# Nanobody substitutions against the UPF0102 protein Pmgp_01191

The starting design was a 120-residue nanobody (VHH), modelled against the UPF0102 protein Pmgp_01191 from Bacillota. All structures and outcomes were computed, with effects judged by comparing predicted interfaces, and nothing was measured.

Target sequence, possibly one domain of the protein: MTIRRKQLGSKGEEAACQYLKKNGYRILCRNYSCSLGEIDIVAQEGEYLVFVEVRSKSSEGFGLAEESITKRKQSRLRQLAWYYLKAERKTGSDCRFDVIAVEFDLDDRVKRLEHIENAF

Starting nanobody: QVQLQESGGGLVQAGGSLRLSCAASGSIRNVVAMGWYRQAPGKQRELVAAIFSDGYTVYANSVKGRFTISRDNAANTVYLQMNSLKPEDTAVYYCNVDLRARPNRTVDYWGQGTQVTVSS

Folding the sequences together gives this model.
Amino acid sequence: MTIRRKQLGSKGEEAACQYLKKNGYRILCRNYSCSLGEIDIVAQEGEYLVFVEVRSKSSEGFGLAEESITKRKQSRLRQLAWYYLKAERKTGSDCRFDVIAVEFDLDDRVKRLEHIENAF
Amino acid sequence: QVQLQESGGGLVQAGGSLRLSCAASGSIRNVVAMGWYRQAPGKQRELVAAIFSDGYTVYANSVKGRFTISRDNAANTVYLQMNSLKPEDTAVYYCNVDLRARPNRTVDYWGQGTQVTVSS
């Protein structure tokens, strides 16, 4: 991963987090990691535990902000969510999987942000 | 609706081996994960190993390389082969099965536990 892509991903996650807070979500965890991989953001909206995948793209064409999530990636995210639920003793919760797509302009400012609820 | 029968626990010398078995009966459909947890006196219950419906496995760092989880789908049975046992592996070992109840929700079932004691 290039330094540019790592910076873009980190800025995208921060932008997504601020968006979620402004829209009434409570952030429970960022960058949750285990042997299965990583969940970008875990948030609460009402009774839902929301697992958020953040996708970032620059105006220079970097990133995958608008590409769909593959079936394999979806399965892995569900396994990661399972791991989180067991570790936090929240089995039985209603869960939702969202995507936040963030596009940056050439000055690294957010050009567009799209929140796709129940992406899968 | 689901009953879990654990077996294979006992007393063993450090460096020894045990094989735990857990037979699941009843309404076994839509398995998400099967696994083993353990709880030592005064400690929280912790994940030891789990196997997902797609065959992917997860292990606690403390048991990697020593324990192997496996599943017999025809018998609805999950096994934990425990080699190179250490006194710190002493705990009650619980079988756990997670089923998908709805697309966004799981339900879990627990066995009564089997004692494993590793003497030095």
């Amino acid at each position: 991963m290039t330094i540019r892509r790592k910076q873009l991903g980190s800025k995208g996650e921060e932008a997504a987090c601020q968006y979620l807070k402004k829209n009434g979500y409570r952030i429970l965890c960022r960058n949750y990691s285990c042997s299965l991989g990583e969940i970008d953001i875990v948030a609460q909206e009402g009774e839902y535990l929301v697992f958020v995948e953040v996708r970032s793209k620059s105006s220079e064409g970097f990133g995958l902000a608008e590409e769909s999530i593959t079936k394999r990636k979806q399965s892995r995210l569900r396994q990661l969510a399972w791991y989180y639920l067991k570790a936090e003793r929240k089995t039985g919760s209603d869960c939702r999987f969202d995507v936040i797509a963030v596009e940056f302009d050439l000055d690294d400012r957010v050009k567009r942000l799209e929140h796709i609820e129940n992406a899968f | 609706q689901v009953q879990l029968q654990e077996s294979g626990g006992g007393l063993v010398q450090a460096g020894g081996s045990l094989r735990l078995s857990c037979a699941a009966s009843g309404s076994i459909r839509n398995v998400v994960a099967m696994g083993w947890y353990r709880q030592a006196p005064g400690k929280q219950r912790e994940l030891v190993a789990a196997i997902f419906s797609d065959g992917y496995t997860v292990y606690a760092n403390s048991v990697k390389g020593r324990f192997t989880i496996s599943r017999d789908n025809a018998a609805n049975t999950v096994y934990l082969q425990m080699n190179s046992l250490k006194p710190e592996d002493t705990a009650v070992y619980y079988c756990n099965v997670d089923l998908r109840a709805r697309p966004n929700r799981t339900v879990d079932y627990w066995g009564q536990g089997t004692q494993v004691t590793v003497s030095s």

Numbering is sequential along each chain and follows no antibody scheme.

The nanobody sat against a target helix carrying Q79, W82, Y83 and K86. Binder A33, A50, F52 and D98 surrounded target W82, while binder Y37, N96, D98 and D108 met target K86. CDR2 also covered target L36, and CDR3 reached along the target from T91 to C95. Each step was compared with the parent sequence, meaning the best design up to that point.

## 1. T106L

The CDR3 substitution T106L was predicted to stabilize the complex. Threonine had only grazed target T91 and G92, whereas leucine packed against target W82, L85 and T91 and made a backbone hydrogen bond with G92. Nearby, binder V32 reached target W82, binder N104 hydrogen-bonded to target R78, and binder R105 met target S93. The longer, nonpolar side chain probably covered a hydrophobic patch that threonine had left open. T106L entered the parent sequence.

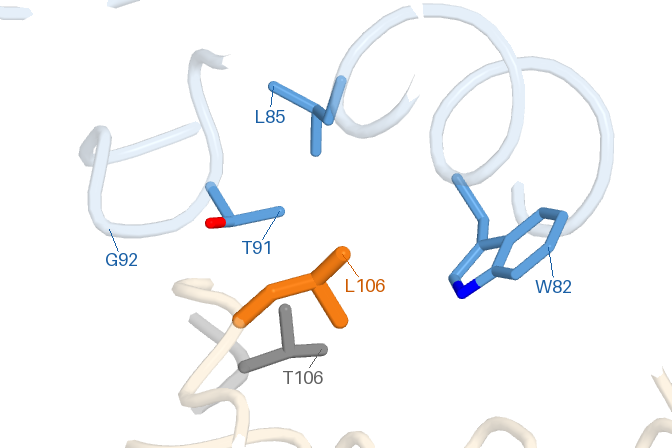
T106L beside target W82, L85, T91 and G92, with the old side chain in gray, the new one in orange and target residues in blue. Each close-up shows one of several predicted models, with close polar atoms joined by dashes; the text counts only contacts that most of the models share.

## 2. V58A

Shortening a CDR2 side chain with V58A destabilized the modelled complex. Valine had rested on target L36, and alanine gave up that contact, lying against target Y83 instead. A single methyl group was presumably too small to fill the space between these hydrophobic residues. V58 stayed.

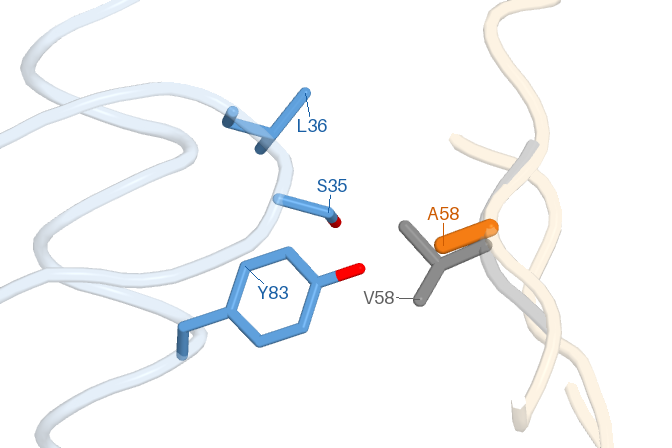
V58A with target S35, L36 and Y83.

## 3. F52I + R105K

Together, F52I + R105K were predicted to destabilize the complex. In CDR2, isoleucine held on to target Q79 and W82 but fell short of L36. In CDR3, lysine preserved the salt bridge with target D94, yet lost arginine's hydrogen bond to the G92 backbone and its packing on G92 and S93.

Binder L106 also lost target W82 and its backbone bond with G92, and binder D108 lost a hydrogen bond to target T91. A new salt bridge from binder R102 to target D94 evidently did not compensate. Neither substitution could be blamed individually, and both were dropped.

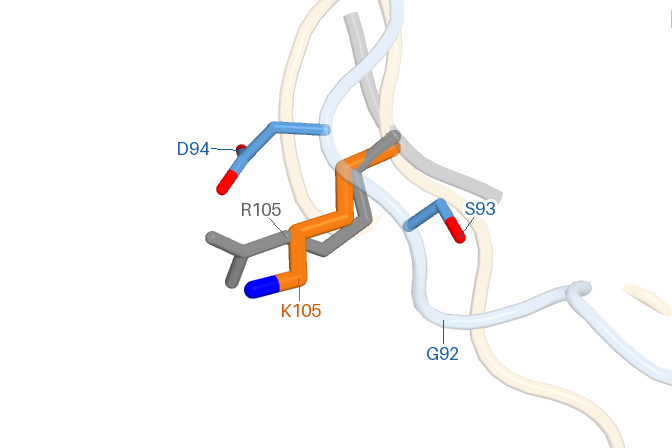
R105K with target G92, S93 and D94.

## 4. F52V

F52V, made alone, gave a less stable complex in the prediction. The phenyl ring had spanned target L36, Q79 and W82, but valine reached only W82. The losses spread: binder V58 left target L36, binder D98 no longer packed on target W82, and binder R105 left target S93, although binder R102 again paired with target D94. This suggested that a broad ring at position 52 helped seat its neighbours as well as making contacts of its own. F52 was retained.

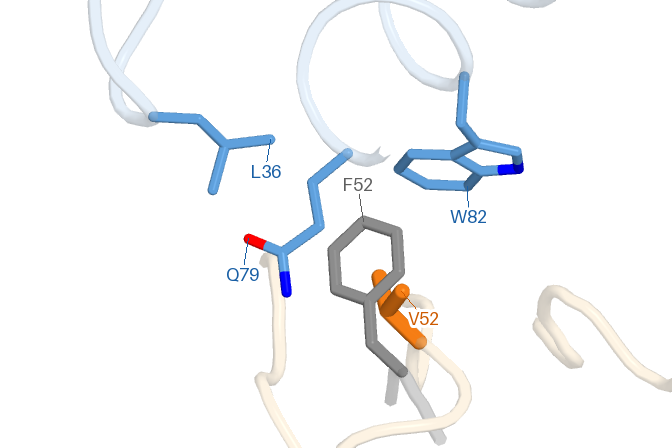
F52V with target L36, Q79 and W82.

## 5. R105L

A large destabilization was predicted for R105L. Arginine had lain along target G92 and S93, hydrogen-bonded to the G92 backbone and formed a salt bridge with D94. The leucine variant could not be placed on the target with confidence, so there were no reliable new contacts to compare. A branched hydrocarbon may have been a poor match for this polar loop, though the step could not separate that from the loss of arginine's interactions. The parent sequence was unchanged.

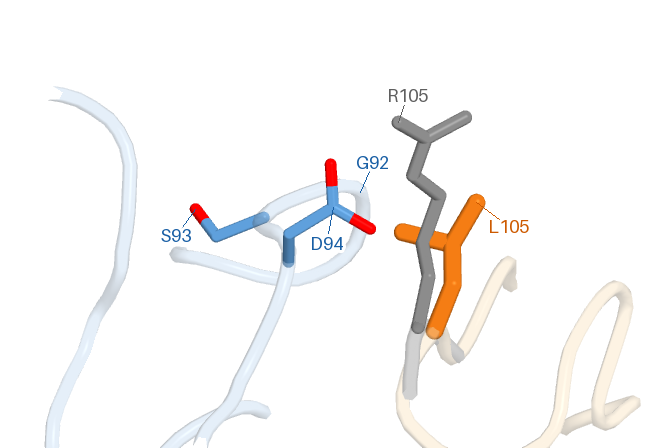
R105L with target G92, S93 and D94.

## 6. P103R

With P103R in CDR3, the computed complex became more stable. Proline had made no consistent contact with the target. Arginine packed on target Y48 and D94, formed a salt bridge with D94, and made a backbone-to-backbone hydrogen bond with target C95. Binder N104 exchanged its own backbone pairing with C95 for another hydrogen bond to that residue's backbone, and binder R105 now packed on D94.

Two features could have helped. The positive charge complemented the target's aspartate, and replacing proline supplied a backbone NH and more freedom to lie along the target strand. P103R was carried forward.

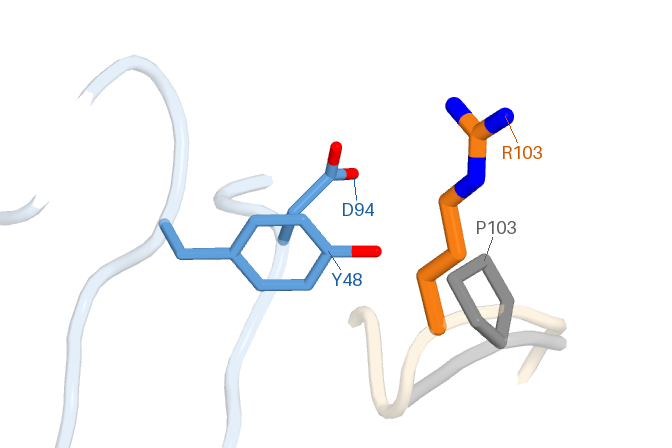
P103R with target Y48 and D94.

## 7. D54S

D54S left the predicted stability essentially unchanged. The CDR2 aspartate had hydrogen-bonded to target Q79, which the shorter serine only brushed, and binder F52 lost its contact with target L36. Neither interaction appeared decisive in this setting, perhaps because an exposed hydrogen bond is readily replaced by one to water. With nothing gained, the parent sequence kept D54.

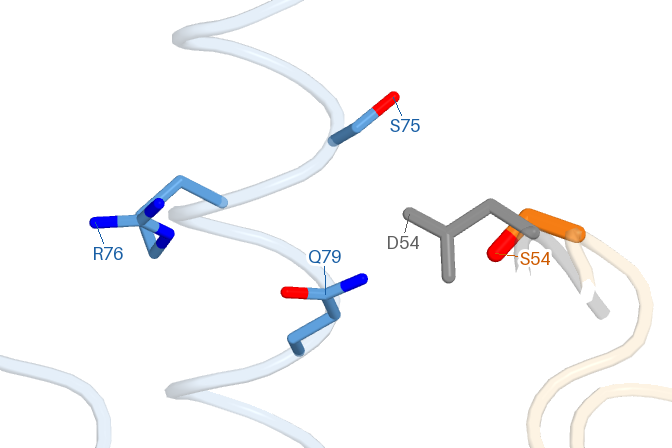
D54S with target S75, R76 and Q79.

## 8. F52Y + L106H

The pair F52Y + L106H was predicted to destabilize the complex severely. The nanobody adopted a different pose. Binder Y52 abandoned target L36, Q79 and W82, packing instead on K86 and R89 and hydrogen-bonding to the K86 backbone. Binder H106 left the patch around target W82, L85 and T91 for target Y32 and the backbone of target S33.

Both substitutions added polar groups where hydrocarbon had packed, which may have made the original arrangement less favorable. Their separate effects were unknown, and neither was kept.

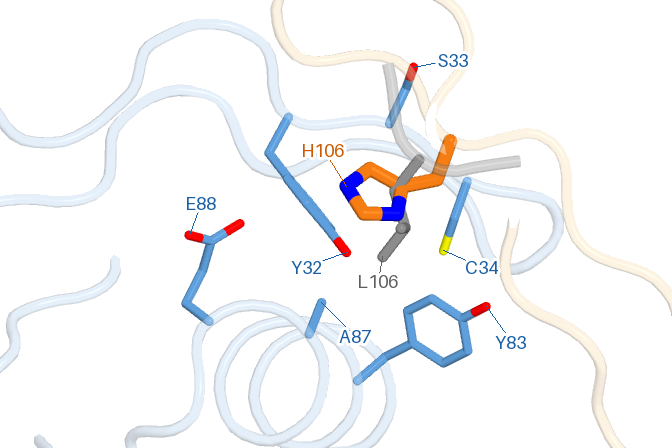
L106H with target Y32, S33, C34, Y83, A87 and E88, the old binder laid onto the new pose.

## 9. D108Y

Modelling indicated that D108Y destabilized the complex. The CDR3 aspartate had hydrogen-bonded to target T91, whereas tyrosine packed on target S33 and C34 in a changed pose. A small, acidic side chain probably suited the original site near target T91 and K86 better than a bulky ring, although the move made a local explanation uncertain. D108 remained.

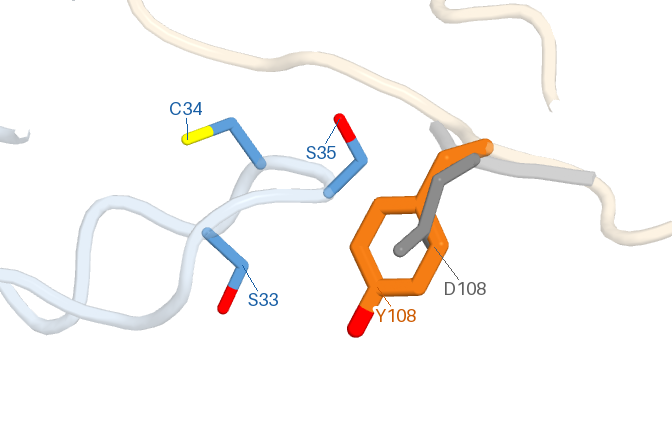
D108Y with target S33, C34 and S35, the old binder laid onto the new pose.

## 10. R105S

For R105S, the prediction was neither stabilizing nor destabilizing. Serine still packed on target G92 but lost arginine's packing and salt bridge with D94, and binder L106 slipped off target W82. That salt bridge was therefore dispensable here, possibly because binder R103 now paired with D94 too.

The contrast with R105L could reflect a preference for polar side chains, but leucine had been tried before R103 was present, so the comparison was imperfect. The parent sequence retained R105.

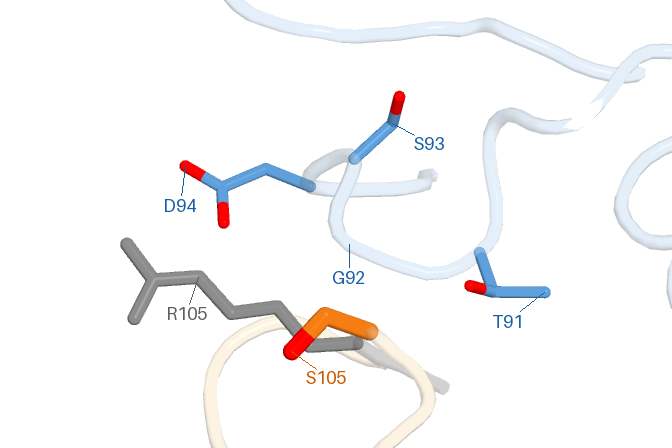
R105S with target T91, G92, S93 and D94.

## 11. Y56V + L106I

Combining Y56V + L106I was predicted to stabilize the complex. In CDR2, tyrosine had packed on target L36 and R76, while valine made only glancing contact with L36 and Q79. In CDR3, isoleucine kept target T91 but lacked leucine's packing on W82 and L85 and its backbone bond with G92. Binder V58 gained contact with target Y83.

The contacts did not explain the outcome well, since both substituted positions touched less of the target. Beta-branched residues may have favored a better loop shape, but neither substitution was tested alone. Both joined the parent sequence.

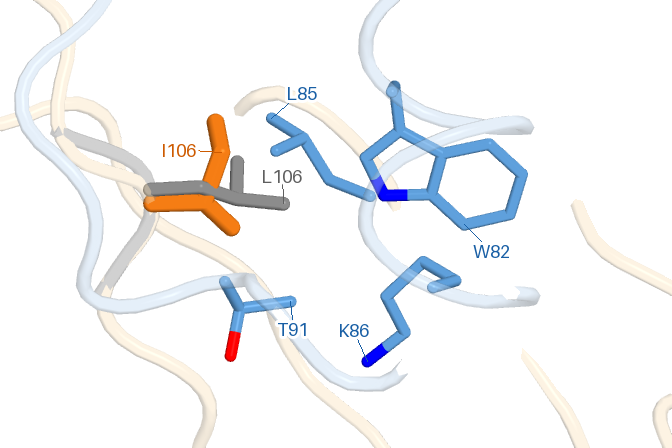
L106I with target W82, L85, K86 and T91.

## 12. F52W + V58T

F52W + V58T lowered the predicted stability of the complex. Tryptophan packed on target Q79 and W82 but, despite its size, missed L36. Threonine only skimmed target Y83, where valine had packed on both Y83 and L36. The larger ring may have fitted awkwardly, or the hydroxyl at position 58 may have disfavored its hydrophobic surroundings. The pair was discarded.

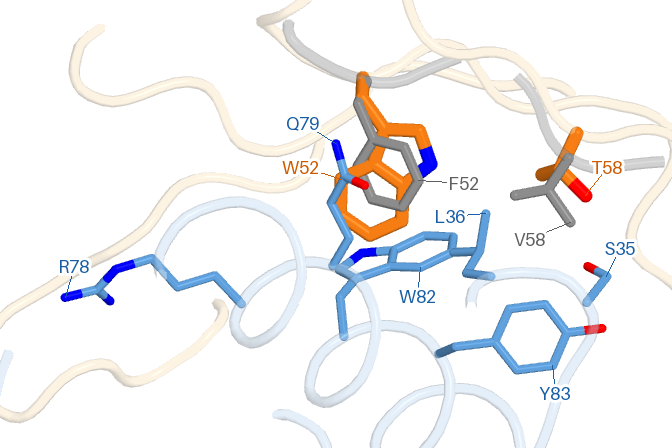
F52W + V58T with target S35, L36, R78, Q79, W82 and Y83.

## 13. R103M + I106K

The complex was strongly destabilized, by prediction, when R103M + I106K were introduced. Methionine made no lasting target contact, forfeiting arginine's salt bridge with D94 and backbone bond with C95. Lysine lost isoleucine's packing on target T91 and scarcely reached W82.

Binder V32 also left target W82, and binder Y37 and N96 left target K86. Instead, framework residues Q44 and R45 met target R89, and binder L47 met target W82, suggesting that the nanobody had shifted. Removing a paired charge and placing a new one by a hydrophobic patch could each have contributed. Neither substitution was adopted.

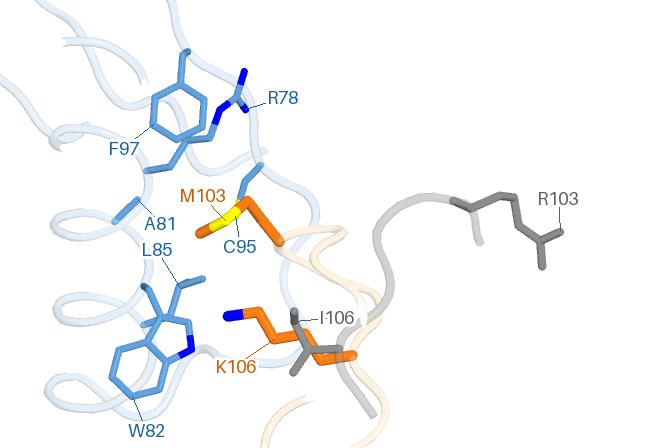
R103M + I106K with target R78, A81, W82, L85, C95 and F97, the old binder laid onto the new pose.

## 14. D98Y + R100Q

Two CDR3 substitutions, D98Y + R100Q, were predicted to destabilize the complex markedly. Aspartate had both hydrogen-bonded to target W82 and formed a salt bridge with K86. Tyrosine packed on W82 and L85 but made neither polar interaction. Glutamine replaced a like-charge approach to target R78 with packing and a hydrogen bond.

Elsewhere, binder V32 moved from target W82 to R78 and binder I106 reached target F97, while binder V58 lost target Y83 and binder R103 stopped packing on target D94. Because the change at position 100 looked chemically favorable, losing D98 was the likelier cause, though it was not isolated. The parent sequence stood.

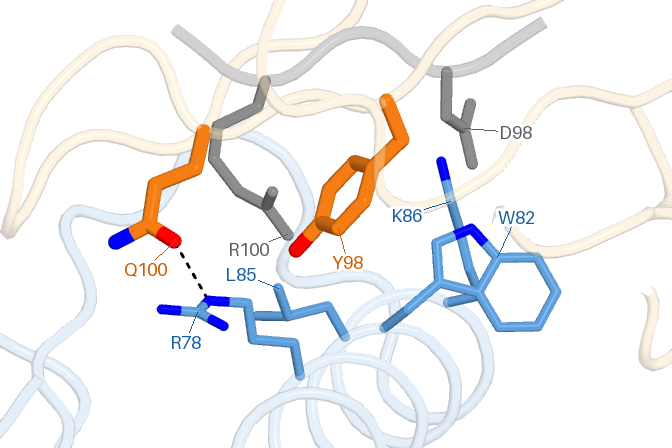
D98Y + R100Q with target R78, W82, L85 and K86.

## 15. A50L + N104S

A50L + N104S brought a steep drop in computed stability. In CDR2, leucine packed on target W82 as alanine had, with no new partner. In CDR3, serine still touched target C95 but lost asparagine's hydrogen bonds to R78 and the C95 backbone. Binder Y37, V58 and D108 also lost contacts with target K86, Y83 and T91, respectively. Extra bulk against W82 may have pushed the surfaces apart, or serine may have been too short to bridge helix and strand. Both substitutions were set aside.

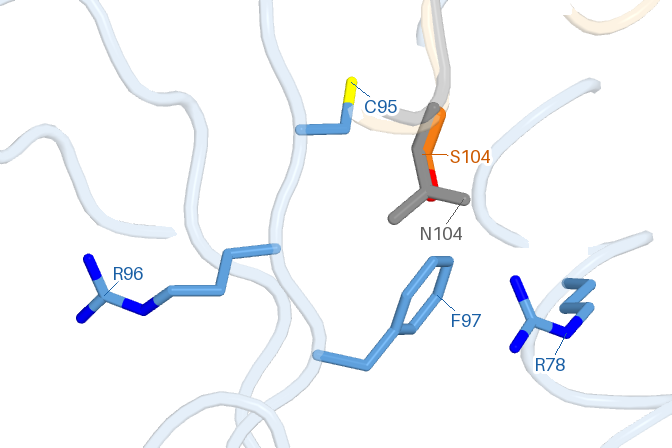
N104S with target R78, C95, R96 and F97.

## 16. I106N

I106N was predicted to destabilize the complex. Isoleucine had packed on target T91, whereas asparagine only grazed W82, T91 and G92, much like the original threonine. Binder V32 lost target W82, and binder R103 lost its packing and salt bridge with target D94, approaching the like-charged R78 instead. New contacts from binder R102 to target D94 and binder L47 to target Y83 did not make up the difference. The result supported a nonpolar preference at position 106, and I106 stayed.

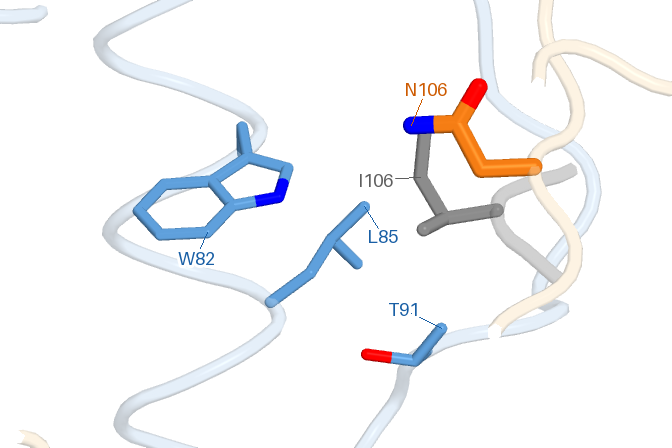
I106N with target W82, L85 and T91.

## The resulting design and the target's preferences

The best design came from step 11 and differed from the start by Y56V + P103R + T106I. Its complex was predicted to be far more stable than the starting one, with a confidently modelled interface.

Final nanobody: QVQLQESGGGLVQAGGSLRLSCAASGSIRNVVAMGWYRQAPGKQRELVAAIFSDGVTVYANSVKGRFTISRDNAANTVYLQMNSLKPEDTAVYYCNVDLRARRNRIVDYWGQGTQVTVSS

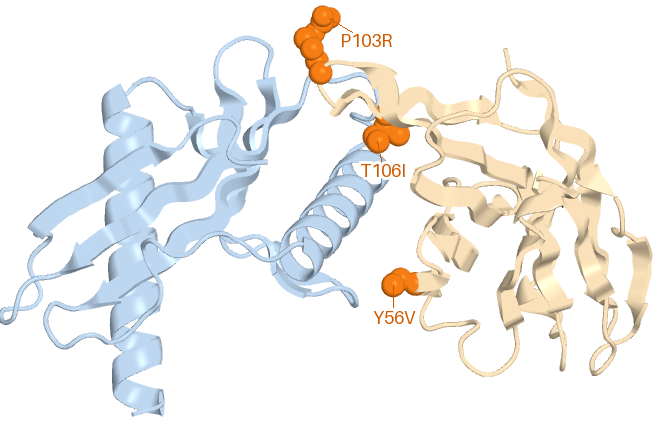
The whole final complex, with the target in pale blue, the binder in pale orange and the side chains that differ from the start as orange spheres.

The predictions favored enclosing target W82 with binder V32, A33, A50, F52 and D98, and meeting target K86 with binder Y37, N96, D98 and D108. Phenylalanine at 52 and valine at 58 best served the adjoining hydrophobic surface, including target L36 and Y83. Along CDR3, the favored side chains were arginine at 103 for target D94 and an aliphatic residue at 106 near target T91. Asparagine at 104, bridging target R78 and C95, also appeared useful. Binder positions 54 and 105 each tolerated serine once R103 was present.

The predictions disfavored smaller side chains at 52 or 58, leucine at 105, a polar residue at 106 and tyrosine at 108. On the weaker evidence of paired substitutions, they also argued against enlarging A50 or F52, shortening N104, or removing the charge of D98 or R103.